The target was CpcD, from Cyanobacteriota.

Target sequence: MFQSPEGEHSSSQFRLPSYRPDQLCHILLGDYSAVVGAINRMEVLGYCDRTAWIKPIATGRSGEYISVMSRRLGRPDT

Starting minibinder: SKTPEPAIYEREAPAKPDDADIEAIVDDFAAKYGVKKENLIILDAKLVKDDKGKPRLRLRILSFTYDDN

Computed backbone of the complex, before any changes:
């Protein structure tokens, strides 16, 4: 049974950003604590500051949160 | 520090919208607000009805152009 509640039609609601070769988009999806934990772990490992990520936002799916961090990649011929 | 909020963007749609209908609305949003599509995430797309019962797609769009280089 397709869930066709008011305001929902497609089984594919979430959409990733368009591809860009000069950009690496980081998306975390999961429970709130899992998303926060991953962000904190990346800071501990020296990958990026916690503040590079947006505050986790509820996606509207039960219990699911999203955070995003995008960074520019160097040119391939540098 | 500040946290971006998702934008609500709504347009008339067919009763059973497909991926092309969603993409057209995203293109319209990007052009209207002067943003790049690669910096947008569609969090949700809901089929809703206006006051006359006509179908509309309501998108929750997260912009993430946080890097001001």
């Amino acid at each position: 049974m397709f869930q066709s509640p008011e305001g929902e039609h497609s089984s594919s609601q979430f959409r990733l950003p368009s591809y860009r070769p000069d950009q690496l988009c980081h998306i975390l999806l999961g429970d709130y604590s899992a998303v926060v934990g991953a962000i904190n772990r990346m800071e501990v490992l020296g990958y990026c500051d916690r503040t590079a990520w947006i505050k986790p936002i509820a996606t509207g799916r039960s219990g699911e949160y999203i955070s995003v961090m995008s960074r520019r990649l160097g040119r391939p011929d540098t | 520090s500040k946290t971006p909020e998702p934008a609500i963007y709504e347009r008339e749609a067919p009763a059973k919208p497909d991926d092309a209908d969603i993409e057209a609305i995203v293109d319209d949003f990007a052009a209207k607000y002067g943003v790049k599509k690669e910096n947008l995430i569609i969090l949700d797309a809901k089929l809703v009805k206006d006051d006359k019962g006509k179908p509309r797609l309501r998108l929750r769009i997260l912009s993430f152009t946080y890097d001001d280089n």

All structures and binding outcomes here were computed predictions, not measurements.

## Design 1

The first mutation was I42→V, in the binder's second strand. The starting design could not be placed reliably on the target, so I42 had no assignable contacts. The ranking was essentially unchanged. Removing one methyl group left the pose unresolved, and the start remained the running best.

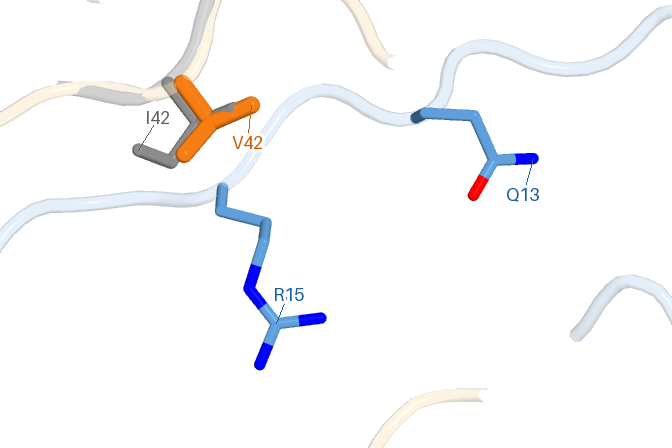
I42→V near target Q13 and R15, with the old side chain in gray, the new one in orange and target residues in blue. The close-ups each come from a single predicted structure, whose polar contacts are dashed; some don't hold up in repeat predictions, and the text doesn't count them.

## Design 2

L40→V/I42→E/K49→R altered three second-strand residues, none with known contacts. This design ranked worse and was dropped. Its placement was also uncertain, so contacts could not explain the decline.

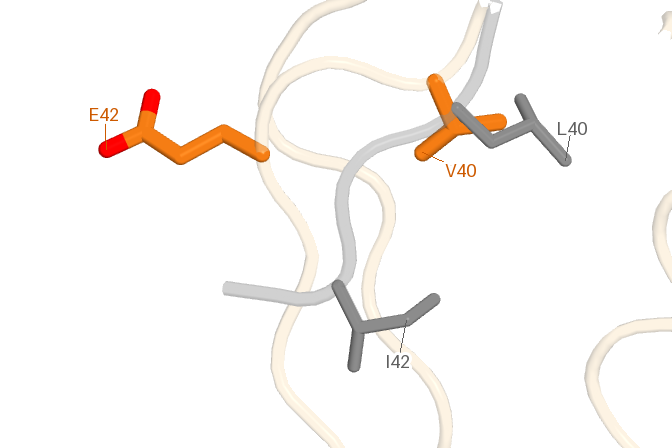
I42→E and L40→V, with the old binder overlaid on the new pose and no target residue near enough to draw.

## Design 3

I42→V/L47→V/D68→Y combined two strand mutations with one in a loop, again on the unplaced start. It came out ahead in the prediction and became the running best. A defined pose emerged, with binder V42 resting against target R15 and their backbones hydrogen-bonded. V47 and Y68 made no consistent contact, yet I42→V alone had been neutral, so the source of the gain was unclear.

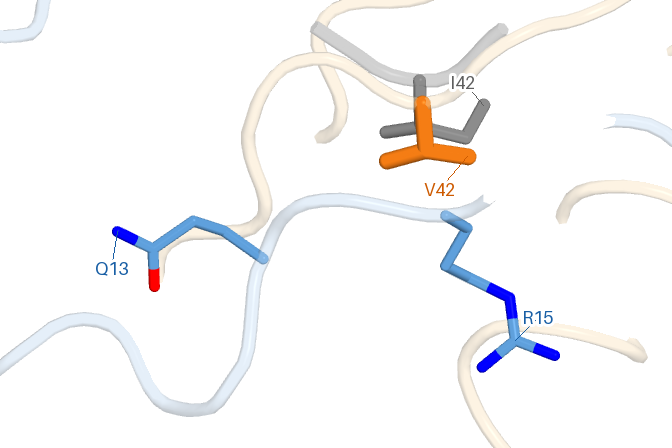
I42→V beside target Q13 and R15.

## Design 4

K2→N replaced a loop lysine that had no regular partner on the target. The predicted effect was neutral, and K2 stayed. The asparagine only grazed target I54, apparently too little to matter.

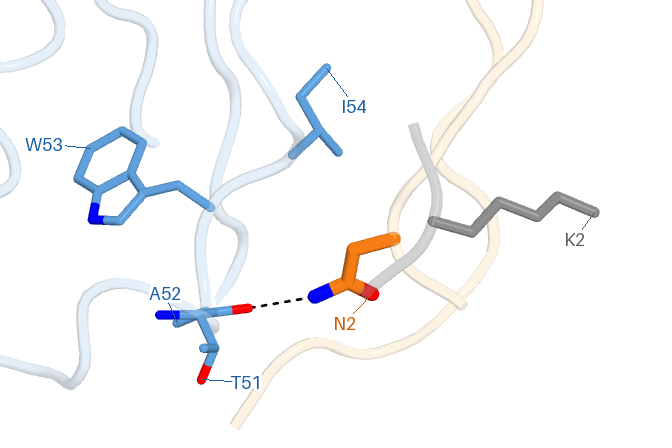
K2→N near target T51, A52, W53 and I54, with the old binder overlaid on the new pose.

## Design 5

P4→S removed a first-strand proline that lay against target I54. The design ranked level with the running best and was not kept. Serine just brushed target I57, suggesting that the proline's packing was dispensable.

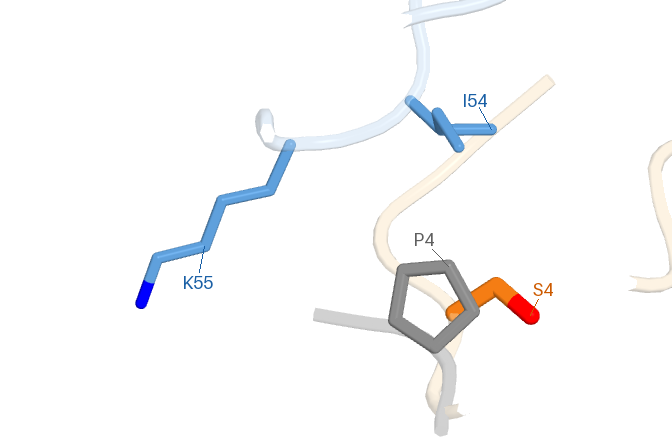
P4→S beside target I54 and K55.

## Design 6

Next came K46→Q/L62→F/F64→A. Binder K46 had no lasting contact, while in the third strand L62 sat against target I54 and I57, and F64 against target P17, C25 and V68. The design was predicted to bind worse and was discarded. It had no dependable pose. Crowding at 62 or losing the ring at 64 could have spoiled the hydrophobic fit, but neither was tested alone.

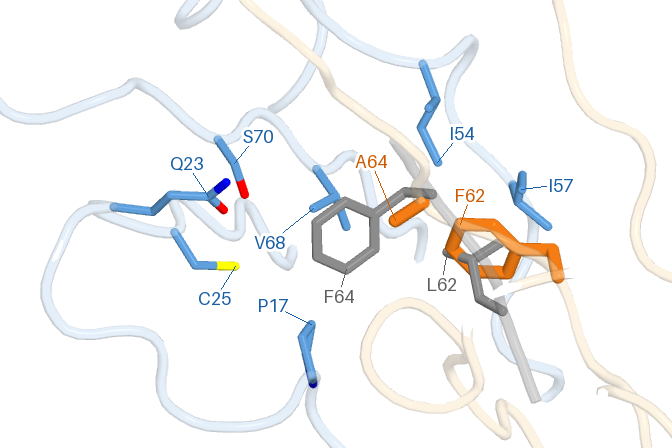
L62→F and F64→A among target P17, C25, I54, I57 and V68.

## Design 7

I41→L changed a second-strand residue nestled among target F14, P17, I27, I66 and V68. The modelled interaction held about steady, and I41 was retained. Leucine reached all of these but V68, and binder K36 no longer sat near the like charge of target R20. The patch seemed to accept either aliphatic shape.

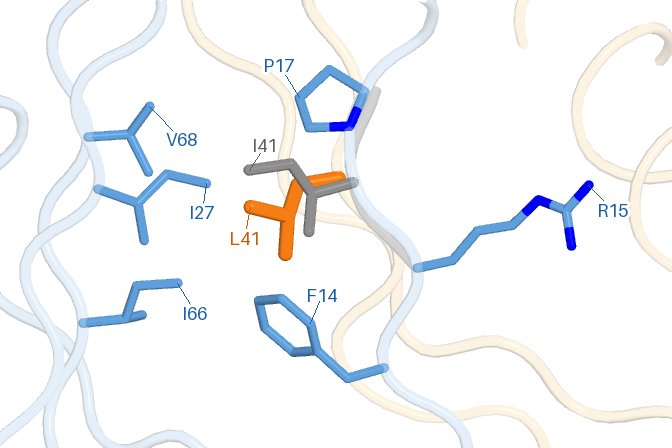
I41→L against target F14, P17, I27, I66 and V68.

## Design 8

T3→Y/I41→Y/D44→N altered that same isoleucine, along with loop residue T3, which had no stable contact, and strand residue D44, which skimmed target Q13. The predicted effect was strongly negative, and none was kept. The binder lost its defined placement. Tyrosine may have been too large and polar for the patch around 41, though the other mutations could have contributed.

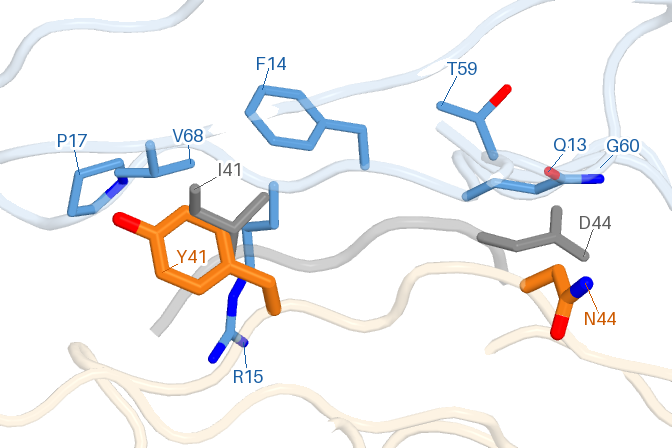
I41→Y and D44→N near target Q13, F14, R15, P17 and V68.

## Design 9

E38→A shortened a loop glutamate that touched target S18 and formed a salt bridge with target R20. It ranked better and was carried forward. Alanine still met R20, and its backbone now hydrogen-bonded to target Q23. Exposed salt bridges often contribute little, and the smaller residue may have let the loop settle more favorably.

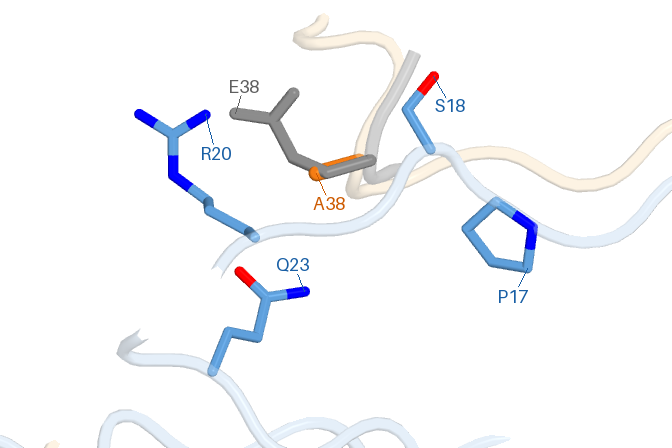
E38→A with target P17, S18, R20 and Q23.

## Design 10

V42→D put a charge on the strand residue that leaned on target R15 and paired with its backbone. The modelled interaction became much weaker, so V42 stayed. No reliable pose remained, despite the prospect of pairing with arginine. Aspartate favors strands far less than valine does and may have disrupted the backbone pairing.

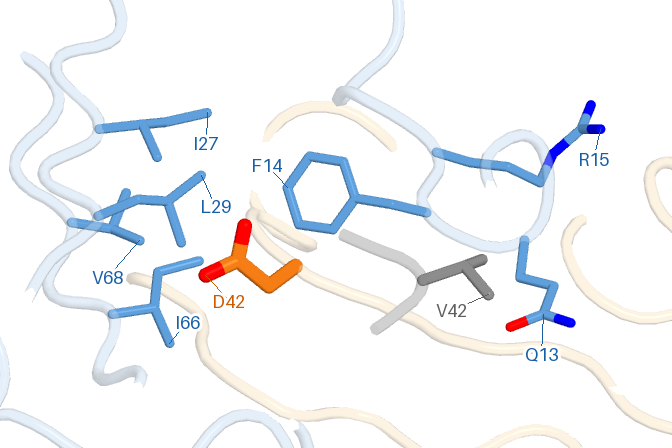
V42→D overlaid on the earlier design's pose, near target Q13, F14, R15 and I27.

## Design 11

P17→W/A38→D changed two binder loop residues: P17 contacted target F2, while A38 met target R20 and Q23. The pair came out far behind in the prediction and was set aside. The pose became uncertain. Tryptophan's bulk or the return of an acid at 38 might have been responsible, but their effects could not be separated.

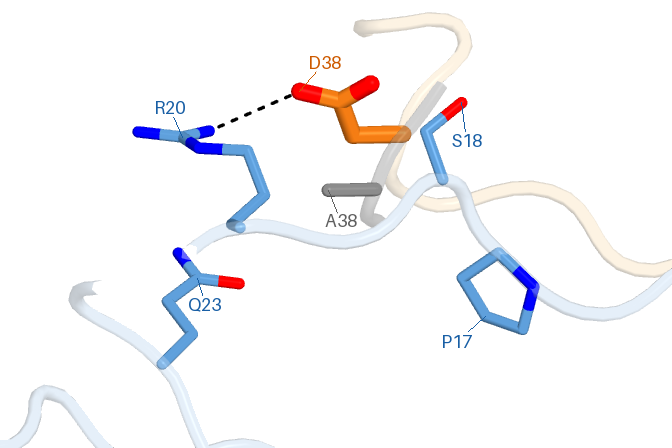
A38→D near target P17, S18, R20 and Q23.

## Design 12

P4→S/Y66→L replaced the proline on target I54 and a loop tyrosine lying against target S70 and R72. Predicted binding improved, and both mutations joined the running best. S4 lightly touched target I54 and I57, L66 fitted against target Q23 and S70, and binder K2 gained a backbone hydrogen bond with target W53. The earlier neutrality of P4→S pointed toward leucine or the combination, without settling which.

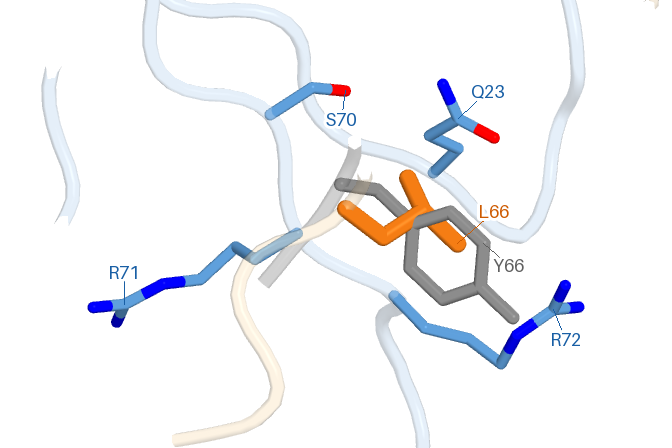
Y66→L with target Q23, S70, R71 and R72.

## Design 13

F64→Y added a hydroxyl to the ring seated among target P17, C25, V68 and S70. The design ranked far worse, and F64 was kept. Tyrosine held on to V68 alone. Binder K2 and D67 lost their backbone bonds to target W53 and S70, respectively, and D67 also left target A52. The largely nonpolar site probably could not accommodate the hydroxyl, which shifted the binder.

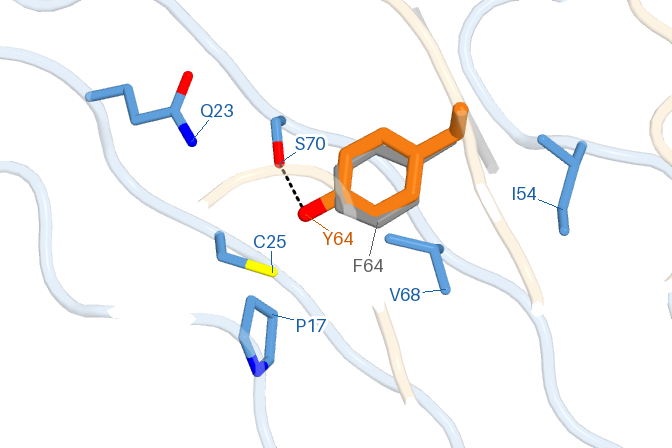
F64→Y among target P17, C25, V68 and S70.

## Design 14

K36→E reversed the charge of a loop lysine that sat close to the positive target R20. The modelled interaction got stronger, and the mutation was adopted. E36 formed a salt bridge with R20, so the gain likely came from turning repulsion into attraction.

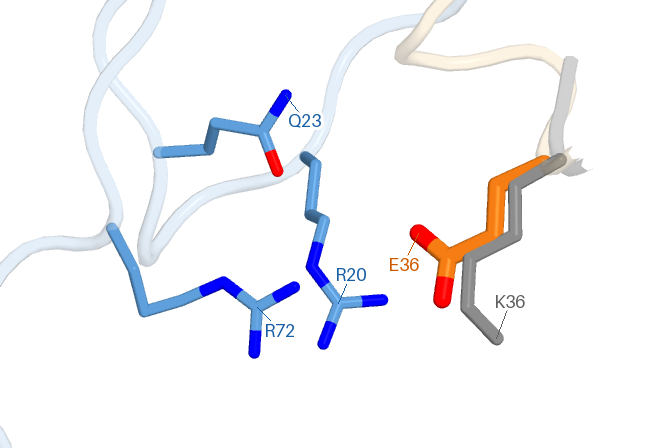
K36→E near target R20, Q23 and R72.

## Design 15

K2→N/V42→I revisited two positions. By now binder K2 lay along target A52 and I54 and shared backbone hydrogen bonds with target W53 and K55, while V42 still paired with target R15. The predicted effect was negative, and neither was kept. I42 preserved the R15 contacts. N2 touched I54 and bonded to the A52 backbone but lost the earlier pairing, making it the likelier, though unproven, cause.

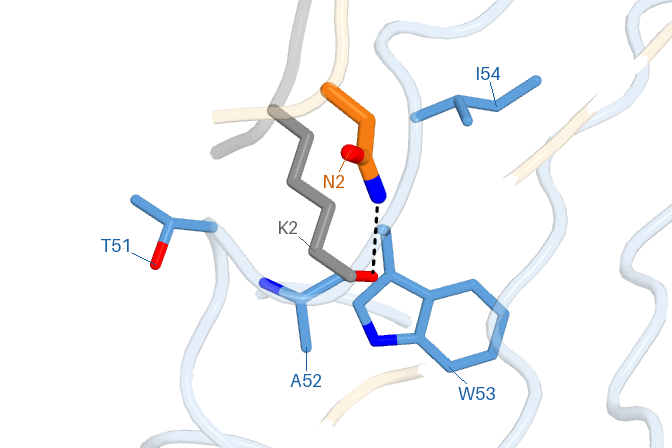
K2→N beside target T51, A52, W53 and I54.

## Design 16

P6→V exchanged a first-strand proline that rested on target I57. This design was predicted to bind better and became the running best. Valine itself scarcely reached I57, but other contacts shifted. Binder K2 traded its backbone bond with target K55 for one with T51. Binder I41 and L62 both gained target I66, while I41 lost target V68 and F64 lost target C25. Removing proline's backbone constraint may have let the sheet reseat.

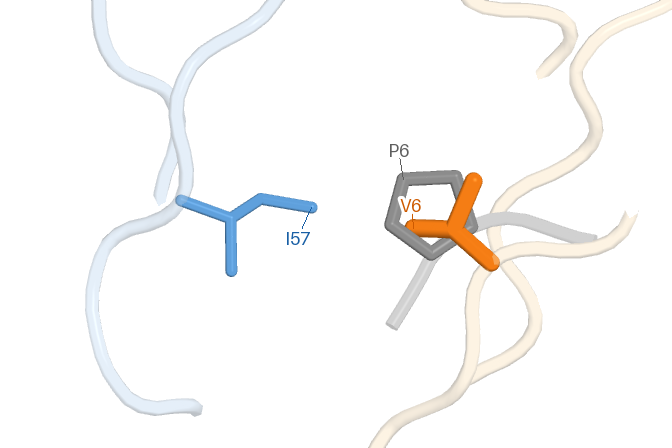
P6→V next to target I57.

## Design 17

K2→I replaced the lysine that now paired with the backbones of target T51 and W53 and lay against A52, W53 and I54. It fell behind in the prediction, so K2 remained. Isoleucine kept the A52 and I54 contacts without the hydrogen bonds, and binder D67 lost touch with target R71. Branching close to the backbone may have hindered the pairing.

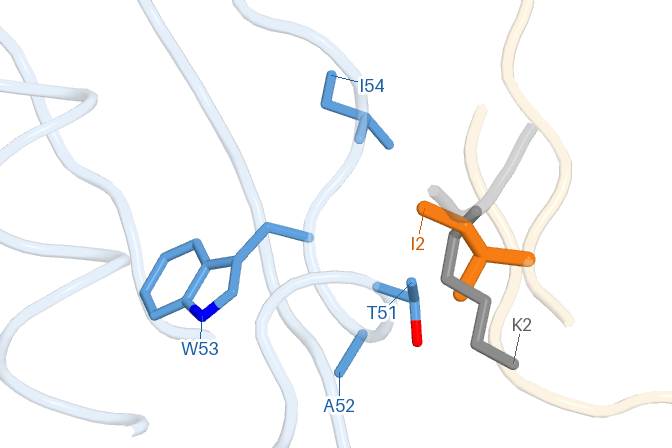
K2→I beside target T51, A52, W53 and I54.

## Design 18

K2→I/V6→Y combined the same lysine replacement with a larger residue at 6, where valine had only glanced off target I57. Predicted binding was far worse, and the running best stood. I2 touched target W53 and I54 without backbone bonds, and Y6 settled against I57. Binder L62, F64 and D67 lost contact with target I66, S70 and A52, respectively. Since the drop exceeded that of K2→I alone, tyrosine probably added harm by displacing neighboring contacts.

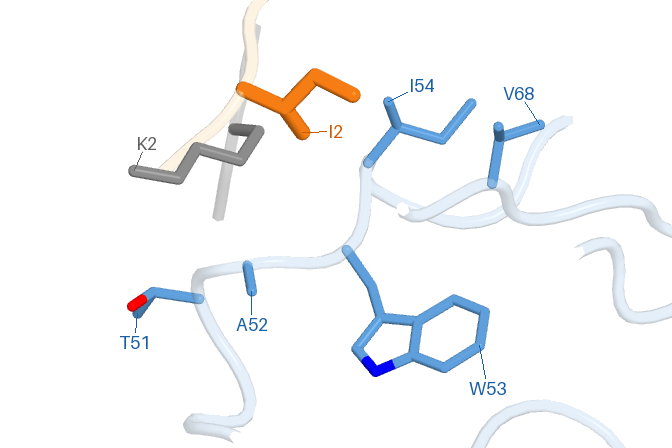
K2→I with target T51, A52, W53, I54 and V68.

## Overall best and what the predictions favored

Design 16 was the overall best and ranked far better than the start, with a confidently predicted interface. It carried P4→S/P6→V/K36→E/E38→A/I42→V/L47→V/Y66→L/D68→Y.

Final sequence: SKTSEVAIYEREAPAKPDDADIEAIVDDFAAKYGVEKANLIVLDAKVVKDDKGKPRLRLRILSFTLDYN

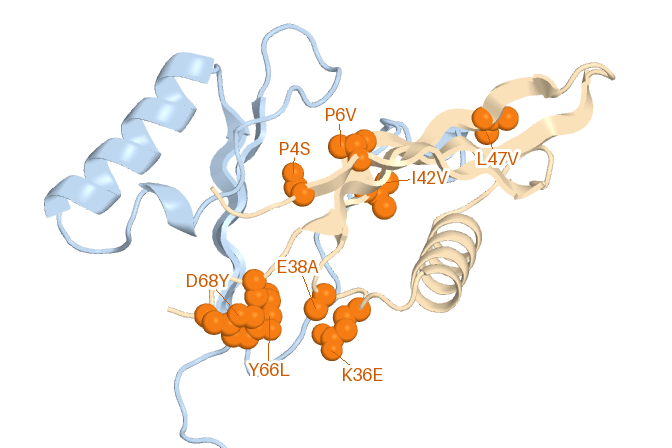
The final complex, with the target in pale blue, the binder in pale orange and side chains that differ from the start as orange spheres.

The predictions favored a closely fitted hydrophobic center. Binder I41 covered target F14, P17, I27 and I66, binder L62 met target I54, I57 and I66, and binder F64 sat on target P17, V68 and S70. Position 41 accepted isoleucine or leucine, whereas 64 strongly preferred phenylalanine to tyrosine. Binder P17, I22, V47 and L57 formed another nonpolar cluster around target F2.

Backbone hydrogen bonds tied binder K2 to target T51 and W53, K37 to target S18, V42 to target R15, and D67 to target S70. Side chains still mattered at such sites: strand-forming valine suited 42, and lysine did best at 2 once that segment was engaged.

The target's arginines were met by acids, with binder D19 and E23 at R15, E36 at R20 and R72, and D67 at R71. Placement counted, since glutamate was favored at 36 but alanine at 38.

The predictions argued against a positive charge at binder position 36, aspartate at 42, a ring hydroxyl at 64 and isoleucine at 2. Large aromatics at 6, 17, 41 and 62 also looked best avoided, although each was tested only alongside other mutations.